# Antibody Fv substitutions against archaeal translation initiation factor 1A

The target is archaeal translation initiation factor 1A: MAYYKKRKNEPDEEHVRVILPNKNKGEVFGYIERKAGAYRMYVRCADGKVRMCRIPGAKRRRMWIRENDLVIIKPWELEEDTKGDIVHLYTKGQEANLRGRGFLKAFETEI

The starting Fv, numbered sequentially along its heavy (H:) and light (L:) chains: VH: DVQLQESGPSLVKPSQTLSLTCSVTGDSITSDDWSWIRKFPGNRLEYMGFVFLSGGVYYNPSLKSRISITRDTSKNQYYLDLNSVTTEDTATYYCANRYLNYWGQGTLVTVSA VL: DIVLTQSPATLSVTPGNSVSLSCRASQSLMEFLHWYQQKSHESPRLLIKYANILESGIPSRFSGSGSGTDFTLSINSVETEDFGMYFCQQSISRPYTFGGGTKLEIK

This is the structural model for those sequences.
Amino acid sequence: MAYYKKRKNEPDEEHVRVILPNKNKGEVFGYIERKAGAYRMYVRCADGKVRMCRIPGAKRRRMWIRENDLVIIKPWELEEDTKGDIVHLYTKGQEANLRGRGFLKAFETEI
Amino acid sequence: DVQLQESGPSLVKPSQTLSLTCSVTGDSITSDDWSWIRKFPGNRLEYMGFVFLSGGVYYNPSLKSRISITRDTSKNQYYLDLNSVTTEDTATYYCANRYLNYWGQGTLVTVSA
Amino acid sequence: DIVLTQSPATLSVTPGNSVSLSCRASQSLMEFLHWYQQKSHESPRLLIKYANILESGIPSRFSGSGSGTDFTLSINSVETEDFGMYFCQQSISRPYTFGGGTKLEIK
Repeated sequence: MAYYKKRKNEPDEEHVRVILPNKNKGEVFGYIERKAGAYRMYVRCADGKVRMCRIPGAKRRRMWIRENDLVIIKPWELEEDTKGDIVHLYTKGQEANLRGRGFLKAFETEI
Repeated sequence: DVQLQESGPSLVKPSQTLSLTCSVTGDSITSDDWSWIRKFPGNRLEYMGFVFLSGGVYYNPSLKSRISITRDTSKNQYYLDLNSVTTEDTATYYCANRYLNYWGQGTLVTVSA
Repeated sequence: DIVLTQSPATLSVTPGNSVSLSCRASQSLMEFLHWYQQKSHESPRLLIKYANILESGIPSRFSGSGSGTDFTLSINSVETEDFGMYFCQQSISRPYTFGGGTKLEIK
């Protein structure tokens, strides 16, 4: 019935497990524009806002963030237009997957 | 060392399309976002738009529907097309990267009958 | 669109003296304000990025300060090569916009 050969050669796990921002929690995509400190950076977000975002302390050892990395931002409740937390870091393969599926059009004007 | 060079006509008649080429050397155009800037008589600068490294585009709303920015990665060139020009489009046109730390030399384009 | 207002429009100075150029924004830019120099018959040159970061290769007599809506470019001990146009430019919100410029000229 379920005929699948996906486990035959190599899994394409980036296409299967690409996490999306949770809109119900206000999460948005963002691109890292520049570092402002070791754990703080300016992020240009898909909603058109630039935010000073931090890596939460629990994630600091696991996130090796560079300029132009794609991330998920959780805006702060009190300063939601200007500040946020970085809650997820995408690989380049995951970014390419999201782009191919049309999720990054806010960073690419309509053609 | 990245270098940018504009080329194209210096004189365009009203109602025609202004077409310019930017040749990029020293880096691949797929490694950055690339823009067009113009400077009007009187020293007013306008950021016209850019092409993302992914191939998508952003256009200044002031130029809406008249502007097209495209690229040819095999020639390492990107292009400006500005339709339906008037004398108000007379300016010096520059190519640059998106964040404007690399600039071409600029080319004056005059729109005149 | 974010409006950047530069003042003064023209600034006359004797070489060796120091000057400050102002750029005021219609809304907060955070630190996303950049300064450019353009001499006669040359392309613009980036001097200061993100309000206060000196671009590589720019003399240390140039400095930038400010955040939010009020920004200043300072030139300590102006040299003859510094005369020309100076523009501020914001990159926080599209469309990116420029100030009207300040002309720095010899007194």

All structures and binding changes here are computed; none is measured.

## Step 1: H:D33W

H:D33W is predicted to be favorable. Neither the aspartate nor the tryptophan holds a steady target contact at this CDR-H1 position. H:Arg98 is no longer close to the target's Arg44, which may relieve charge repulsion. This variant becomes the baseline.

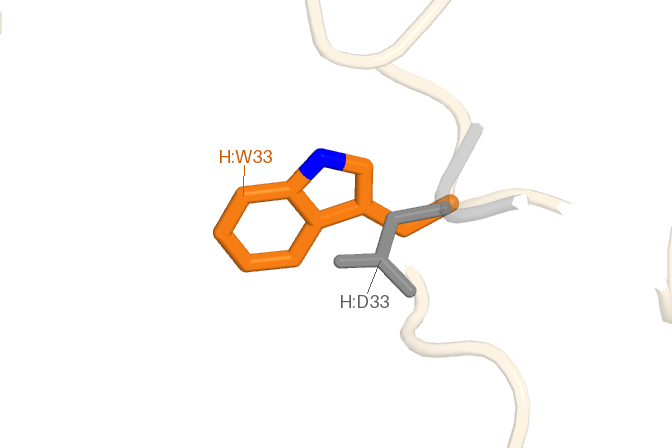
H:D33W has no target residue near enough to draw; close-ups show old side chains in gray, new ones in orange and target residues in blue. In every panel, a dashed line is a polar contact in that particular model; some don't hold up in repeat predictions, and the text doesn't count them.

## Step 2: L:Y50L

Predicted binding under L:Y50L is severely impaired. In CDR-L2, L:Tyr50 hydrogen-bonds to target Glu33 and rests against Arg34. Leucine has neither the hydroxyl nor the flat ring, which may explain why the complex cannot be modelled reliably. Tyrosine stays.

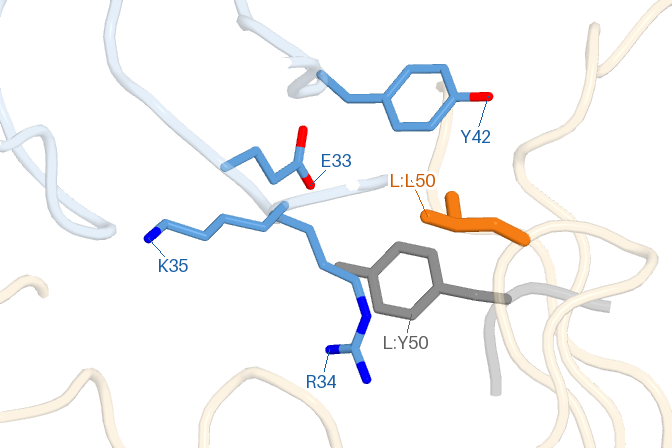
L:Y50L beside target Glu33, Arg34, Lys35 and Tyr42.

## Step 3: H:Y58F

The H:Y58F variant's predicted engagement remains about steady. The CDR-H2 tyrosine has no lasting contact, so its hydroxyl seems dispensable. Phenylalanine grazes target Glu110, and H:Ser54 gains a hydrogen bond to Glu108, without a clear benefit. The baseline stands.

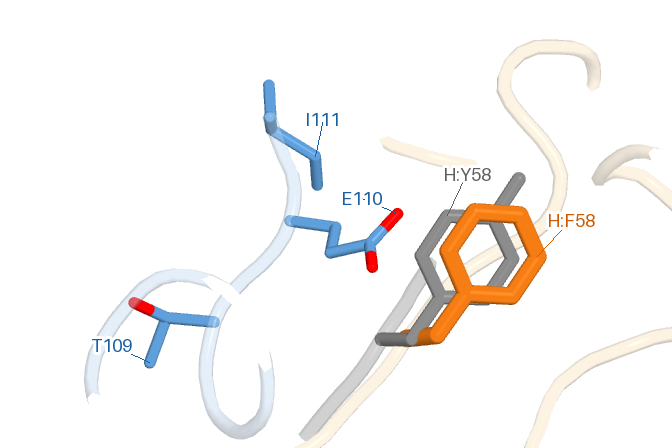
H:Y58F near target Thr109, Glu110 and Ile111.

## Step 4: L:R94K

According to the prediction, L:R94K binds much like the baseline. The CDR-L3 arginine only brushes target Ala106, while lysine keeps the charge and makes no steady contact. Little is at stake, and arginine is retained.

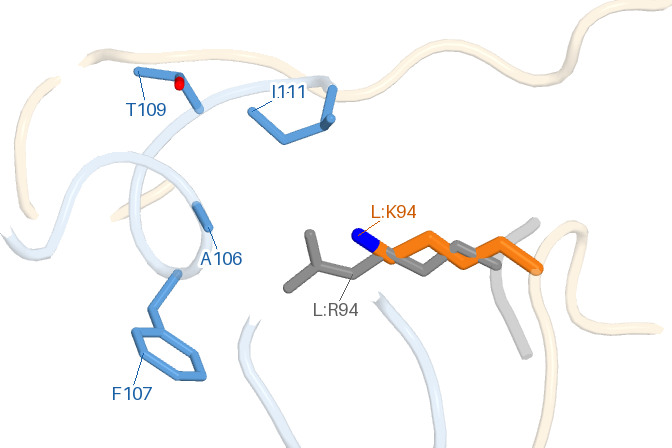
L:R94K near target Ala106, Phe107, Thr109 and Ile111.

## Step 5: H:G56N/L:M30F/L:R94F

With H:G56N/L:M30F/L:R94F, predicted binding weakens sharply, and no reliable complex emerges. L:Met30 in CDR-L1 had nestled against target Tyr42, Val50 and Thr82, where a rigid ring might fit poorly. H:Gly56 and L:Arg94 had only skimmed Glu108 and Ala106, respectively. The effects cannot be separated, and all three are dropped.

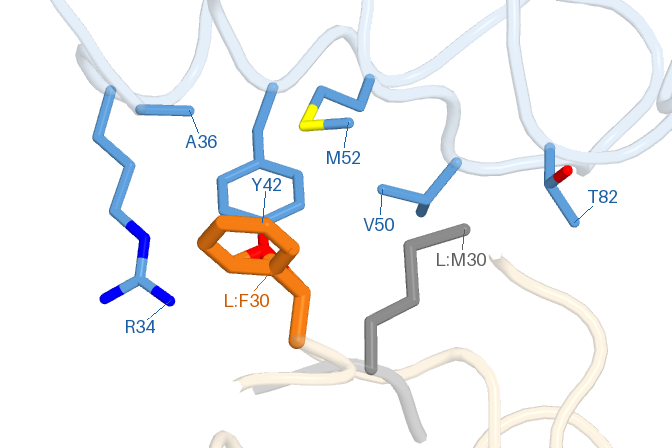
L:M30F among target Arg34, Ala36, Tyr42, Val50, Met52 and Thr82.

## Step 6: H:Y59E/H:R98T/L:R94T

H:Y59E/H:R98T/L:R94T is computed to be highly unfavorable, leaving the binding mode uncertain. H:Tyr59 in CDR-H2 and H:Arg98 in CDR-H3 had no steady contacts, and L:Arg94 was marginal, so lost contacts do not explain it. The set makes the binder more negative, which could matter near the target's glutamates. It is discarded.

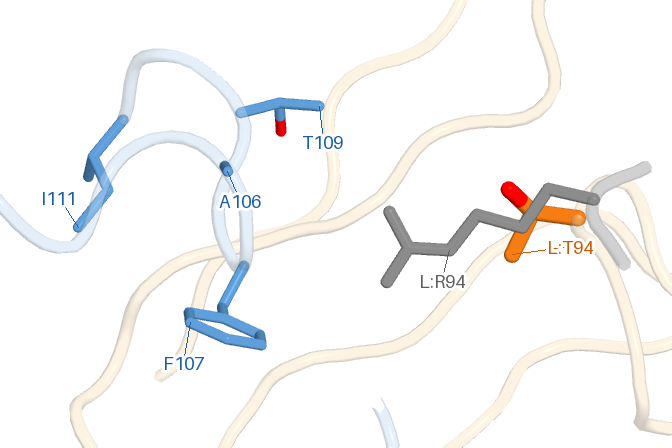
L:R94T near target Ala106, Phe107, Thr109 and Ile111.

## Step 7: H:L53K/H:R98K/L:R94L

Modelled binding under H:L53K/H:R98K/L:R94L is badly impaired, again without a dependable structure. H:Leu53 in CDR-H2 had no steady contact either, so the cause is unclear. This set and the previous one both replace H:Arg98 and L:Arg94, but neither isolates a culprit. The baseline is unchanged.

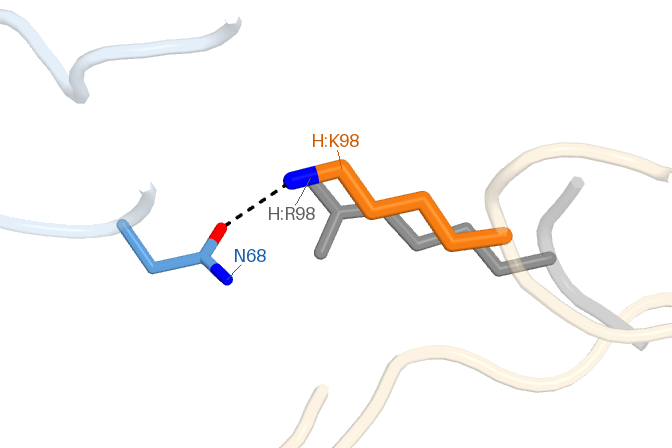
H:R98K near target Asn68.

## Step 8: H:Y99K

The H:Y99K variant's computed engagement stays about level. This CDR-H3 tyrosine lay against target Glu33 in the starting design but has no steady contact in the baseline. Lysine forms a salt bridge with Glu67, the binder repositions, and L:Arg94 hydrogen-bonds to the Phe107 backbone. The cost of shedding water may offset these gains. It is not adopted here.

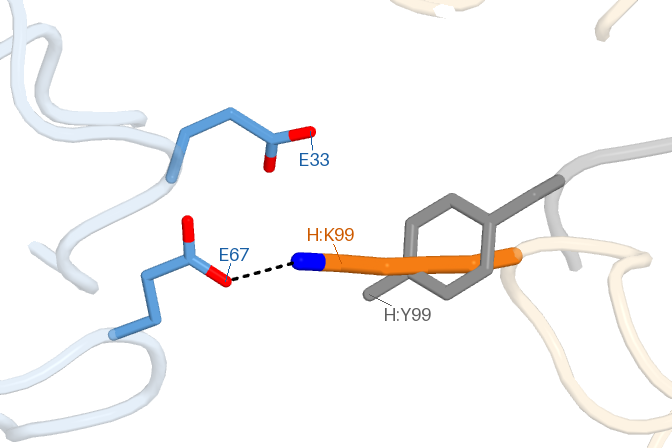
H:Y99K with target Glu33 and Glu67.

## Step 9: H:D32E/H:F52M/H:Y99K

The prediction has H:D32E/H:F52M/H:Y99K binding better than the baseline. In CDR-H1, the longer H:Glu32 just reaches target Asn68, where aspartate had no steady contact. In CDR-H2, flexible H:Met52 keeps the phenylalanine's packing against Phe107 and Glu108. H:Lys99 pairs with Glu67 and hydrogen-bonds to the Glu33 backbone.

The binder settles differently: H:Trp33 now lies against Tyr31 and Asn68, and H:Ser54 against Glu95, while L:Met30 leaves Val50 and Thr82. Since H:Y99K alone was neutral, the gain probably needs at least one of its companions. All three enter the baseline.

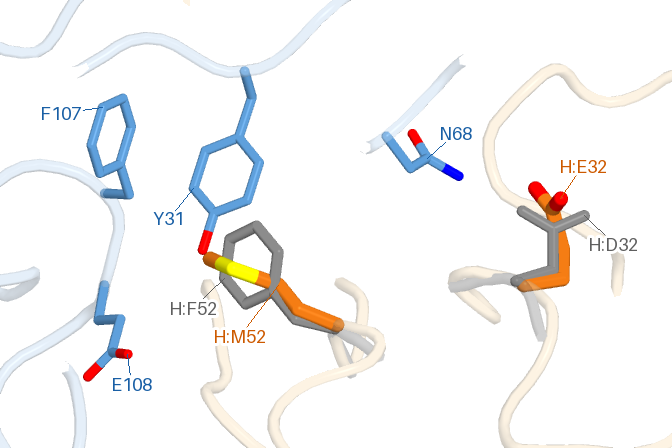
H:F52M and H:D32E with target Tyr31, Asn68, Phe107 and Glu108, the old binder superimposed on the new pose.

## Step 10: L:Y50R

When L:Y50R is applied, binding is expected to weaken greatly, and the model finds no convincing placement. L:Tyr50 was lying against target Arg34, so arginine would bring like charges together. Yet neutral leucine also fared badly, which points to loss of the tyrosine itself. It stays.

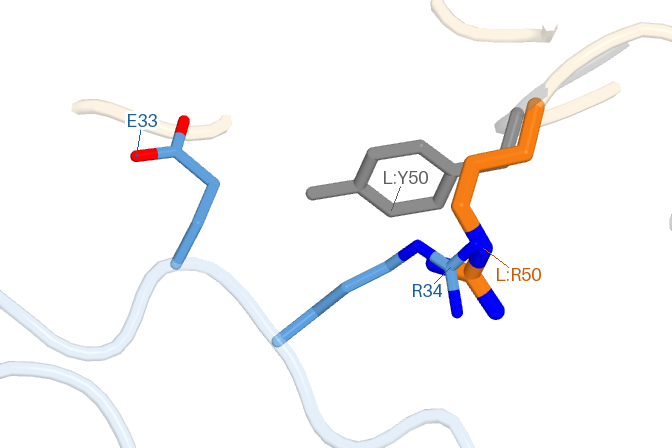
L:Y50R beside target Glu33 and Arg34.

## Step 11: H:R98G/L:Y50V/L:I92T

H:R98G/L:Y50V/L:I92T is predicted to be very unfavorable, with no trustworthy complex. In this baseline H:Arg98 forms a salt bridge with target Glu33 and a hydrogen bond with Asn68, both beyond glycine's reach. Valine removes the ring lying on Arg34, and threonine puts a polar group where L:Ile92 in CDR-L3 meets hydrophobic Val50. Any could contribute, and none is kept.

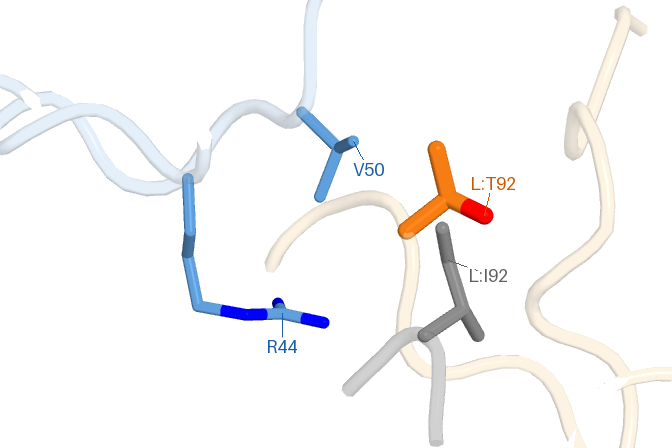
L:I92T beside target Arg44 and Val50.

## Step 12: H:S54E/L:M30F/L:I92A

Predicted binding under H:S54E/L:M30F/L:I92A is impaired. H:Ser54 fits against target Glu95 and Arg99, whereas glutamate, larger and possibly repelled by Glu95, only grazes Lys92, Ala96 and Arg99. L:Phe30 loses methionine's contact with Tyr42. L:Ala92 gives up both the Val50 packing and the backbone hydrogen bond to Arg44. L:Tyr50 gains contact with Glu33 and L:Arg94 leaves Arg44's like charge, but apparently neither compensates. The set is dropped.

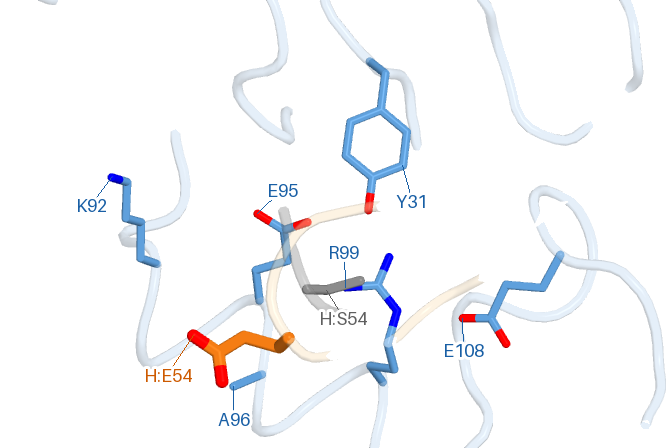
H:S54E among target Tyr31, Lys92, Glu95, Ala96, Arg99 and Glu108.

## Step 13: H:G55A

The H:G55A variant's engagement fades in the model. The CDR-H2 glycine only brushes target Arg99, while alanine's backbone hydrogen-bonds to it, so the contacts do not explain the decline. The loop may need a backbone shape that glycine adopts more easily. Glycine remains.

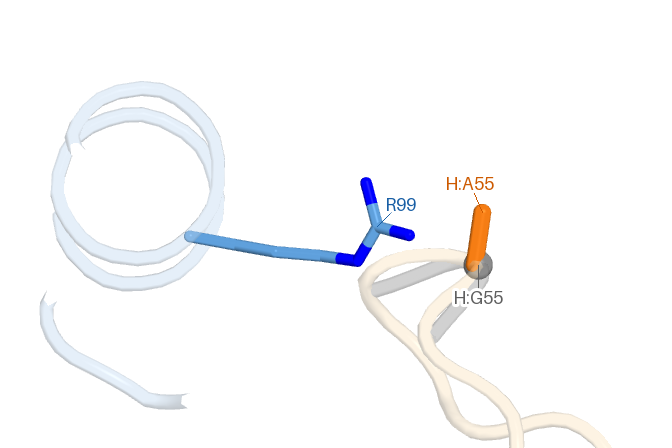
H:G55A beside target Arg99.

## Step 14: H:V57L

According to the prediction, H:V57L binds about as well as the baseline. Both residues make a backbone-to-backbone hydrogen bond from CDR-H2 to target Thr109, which plausibly leaves some freedom in the side chain. L:Met30 loses its Tyr42 contact without evident cost. Valine is retained.

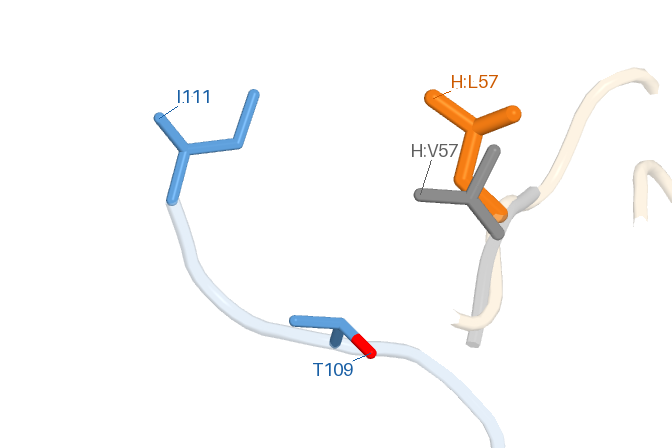
H:V57L near target Thr109 and Ile111.

## Step 15: H:G55Y/H:Y58H/H:R98Q

With H:G55Y/H:Y58H/H:R98Q, computed binding weakens substantially. H:Tyr58 only skimmed target Phe107 and Thr109, whereas histidine packs against Glu110 and hydrogen-bonds to it. However, neutral H:Gln98 loses arginine's links to Glu33 and Asn68, and bulky H:Tyr55 grazes Glu108 instead of Arg99.

The binder shifts, and although L:Met30 regains Thr82, H:Trp33 leaves Tyr31 and Asn68, and H:Ser54 leaves Glu95. Those losses probably outweigh the new contacts. None of the substitutions is kept.

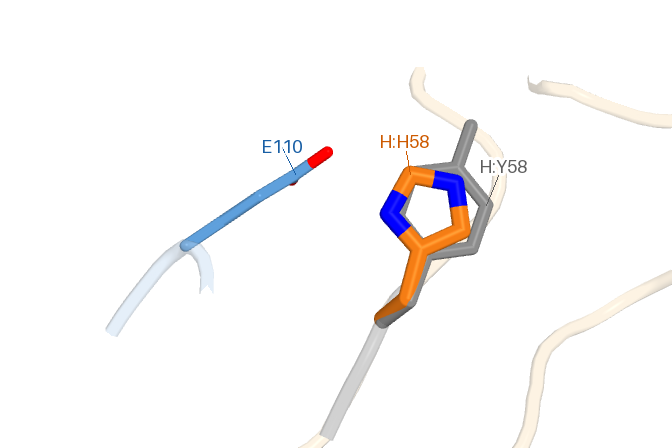
H:Y58H with target Glu110, the old binder superimposed on the new pose.

## Step 16: H:M52R

H:M52R is predicted to be strongly unfavorable. Locally, arginine keeps methionine's packing against target Phe107 and Glu108 and adds a hydrogen bond to the Phe107 backbone. But the binder moves, again separating H:Trp33 from Tyr31 and Asn68, and H:Ser54 from Glu95. Accommodating a long, charged side chain here seems to cost the neighboring contacts, so methionine stays.

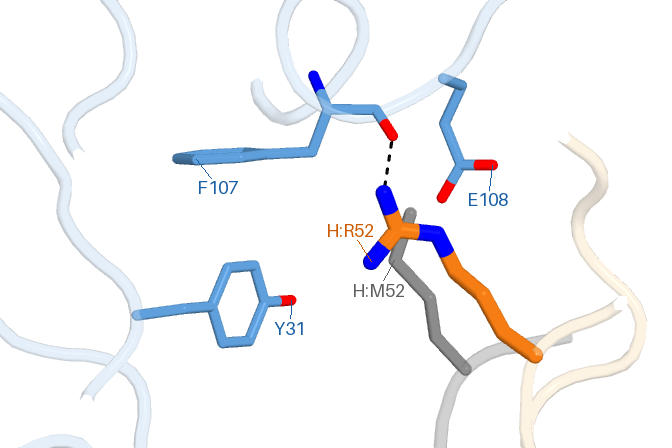
H:M52R with target Tyr31, Phe107 and Glu108.

## Step 17: H:L53S

Predicted binding under H:L53S is improved. Leucine only brushes target Asn68, and serine only brushes Lys92, but H:Glu32 now hydrogen-bonds to Asn68. A small, polar residue may leave room for that bond and suit these polar surroundings. This variant becomes the baseline.

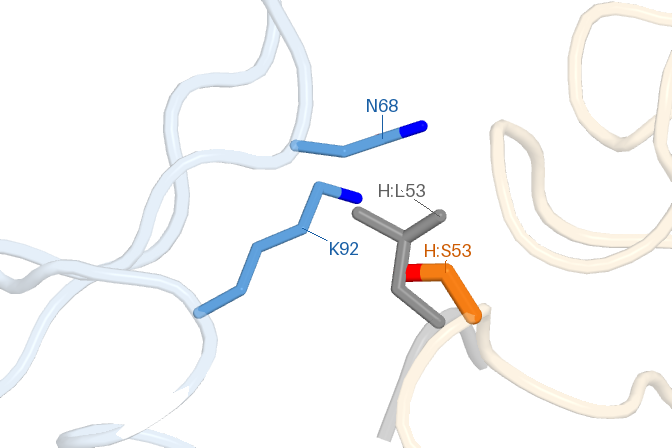
H:L53S with target Asn68 and Lys92.

## Step 18: L:F32M

The L:F32M variant's predicted engagement is roughly unchanged. The CDR-L1 phenylalanine lies against target Glu33, Tyr42 and Val50, and methionine keeps Glu33 and Val50. Also lost are L:Met30's Tyr42 contact, L:Glu31's salt bridge with Arg34 and H:Gly55's backbone hydrogen bond to Arg99. The contacts do not explain why this costs so little. Phenylalanine is retained.

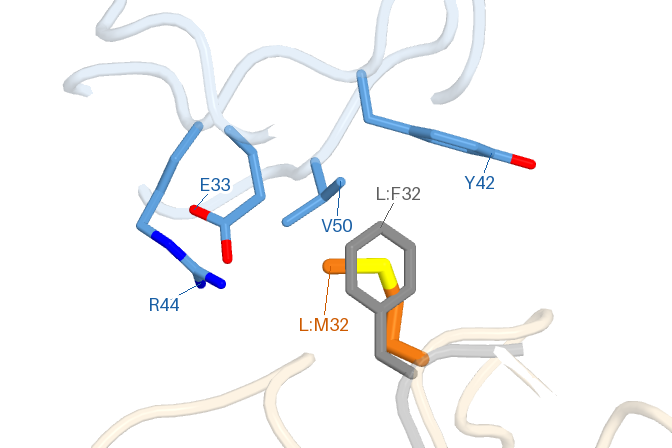
L:F32M among target Glu33, Tyr42, Arg44 and Val50.

## The resulting design and what the target wants

The best design comes from step 17 and carries H:D32E/H:D33W/H:F52M/H:L53S/H:Y99K: VH: DVQLQESGPSLVKPSQTLSLTCSVTGDSITSEWWSWIRKFPGNRLEYMGFVMSSGGVYYNPSLKSRISITRDTSKNQYYLDLNSVTTEDTATYYCANRKLNYWGQGTLVTVSA VL: DIVLTQSPATLSVTPGNSVSLSCRASQSLMEFLHWYQQKSHESPRLLIKYANILESGIPSRFSGSGSGTDFTLSINSVETEDFGMYFCQQSISRPYTFGGGTKLEIK

It is predicted to bind far better than the starting Fv, and its interface is modelled with confidence.

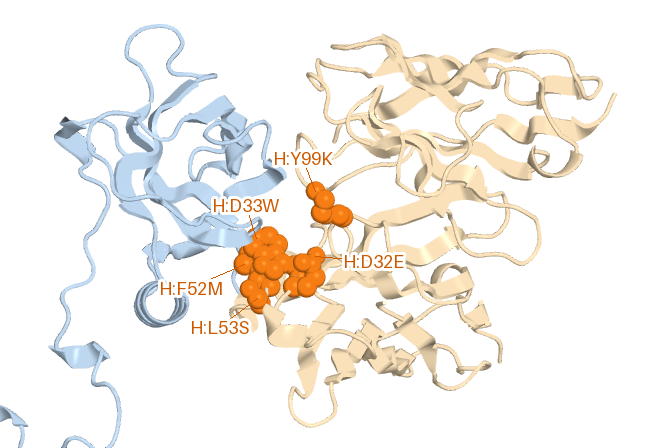
The final complex, with the target in pale blue, the binder in pale orange and side chains that differ from the start as orange spheres.

On the target's strands, the predictions favor aromatic and hydrophobic packing edged with polar bonds. L:Tyr50 lies on Arg34, and every variant replacing it fares far worse. L:Phe32 and L:Ile92 cover Val50, with methionine tolerated at L:32. L:Met30 and L:Glu31 meet Tyr42, the glutamate also pairing with Arg34, while the backbones of L:Ser91 and L:Ile92 hold Arg44.

The target's Glu33 and Glu67 suit positive partners, H:Arg98 and H:Lys99, although the arginine is never replaced alone and the lysine by itself is neutral. Nearby, H:Trp33 covers Tyr31 and Asn68, and H:Glu32 and H:Arg98 hydrogen-bond to Asn68.

In CDR-H2, the predictions favor uncharged H:Met52 against Phe107, followed by small residues: H:Ser53, H:Ser54 against Glu95, and H:Gly55 bonding to Arg99. The backbones of H:Val57 and H:Tyr59 hold Thr109, so conservative changes such as H:V57L look tolerable.

The predictions argue against replacing L:Tyr50, enlarging H:Gly55 or putting arginine at H:52. They give no advantage to an extra hydrogen bond that comes at the expense of the H:Trp33 and H:Ser54 packing.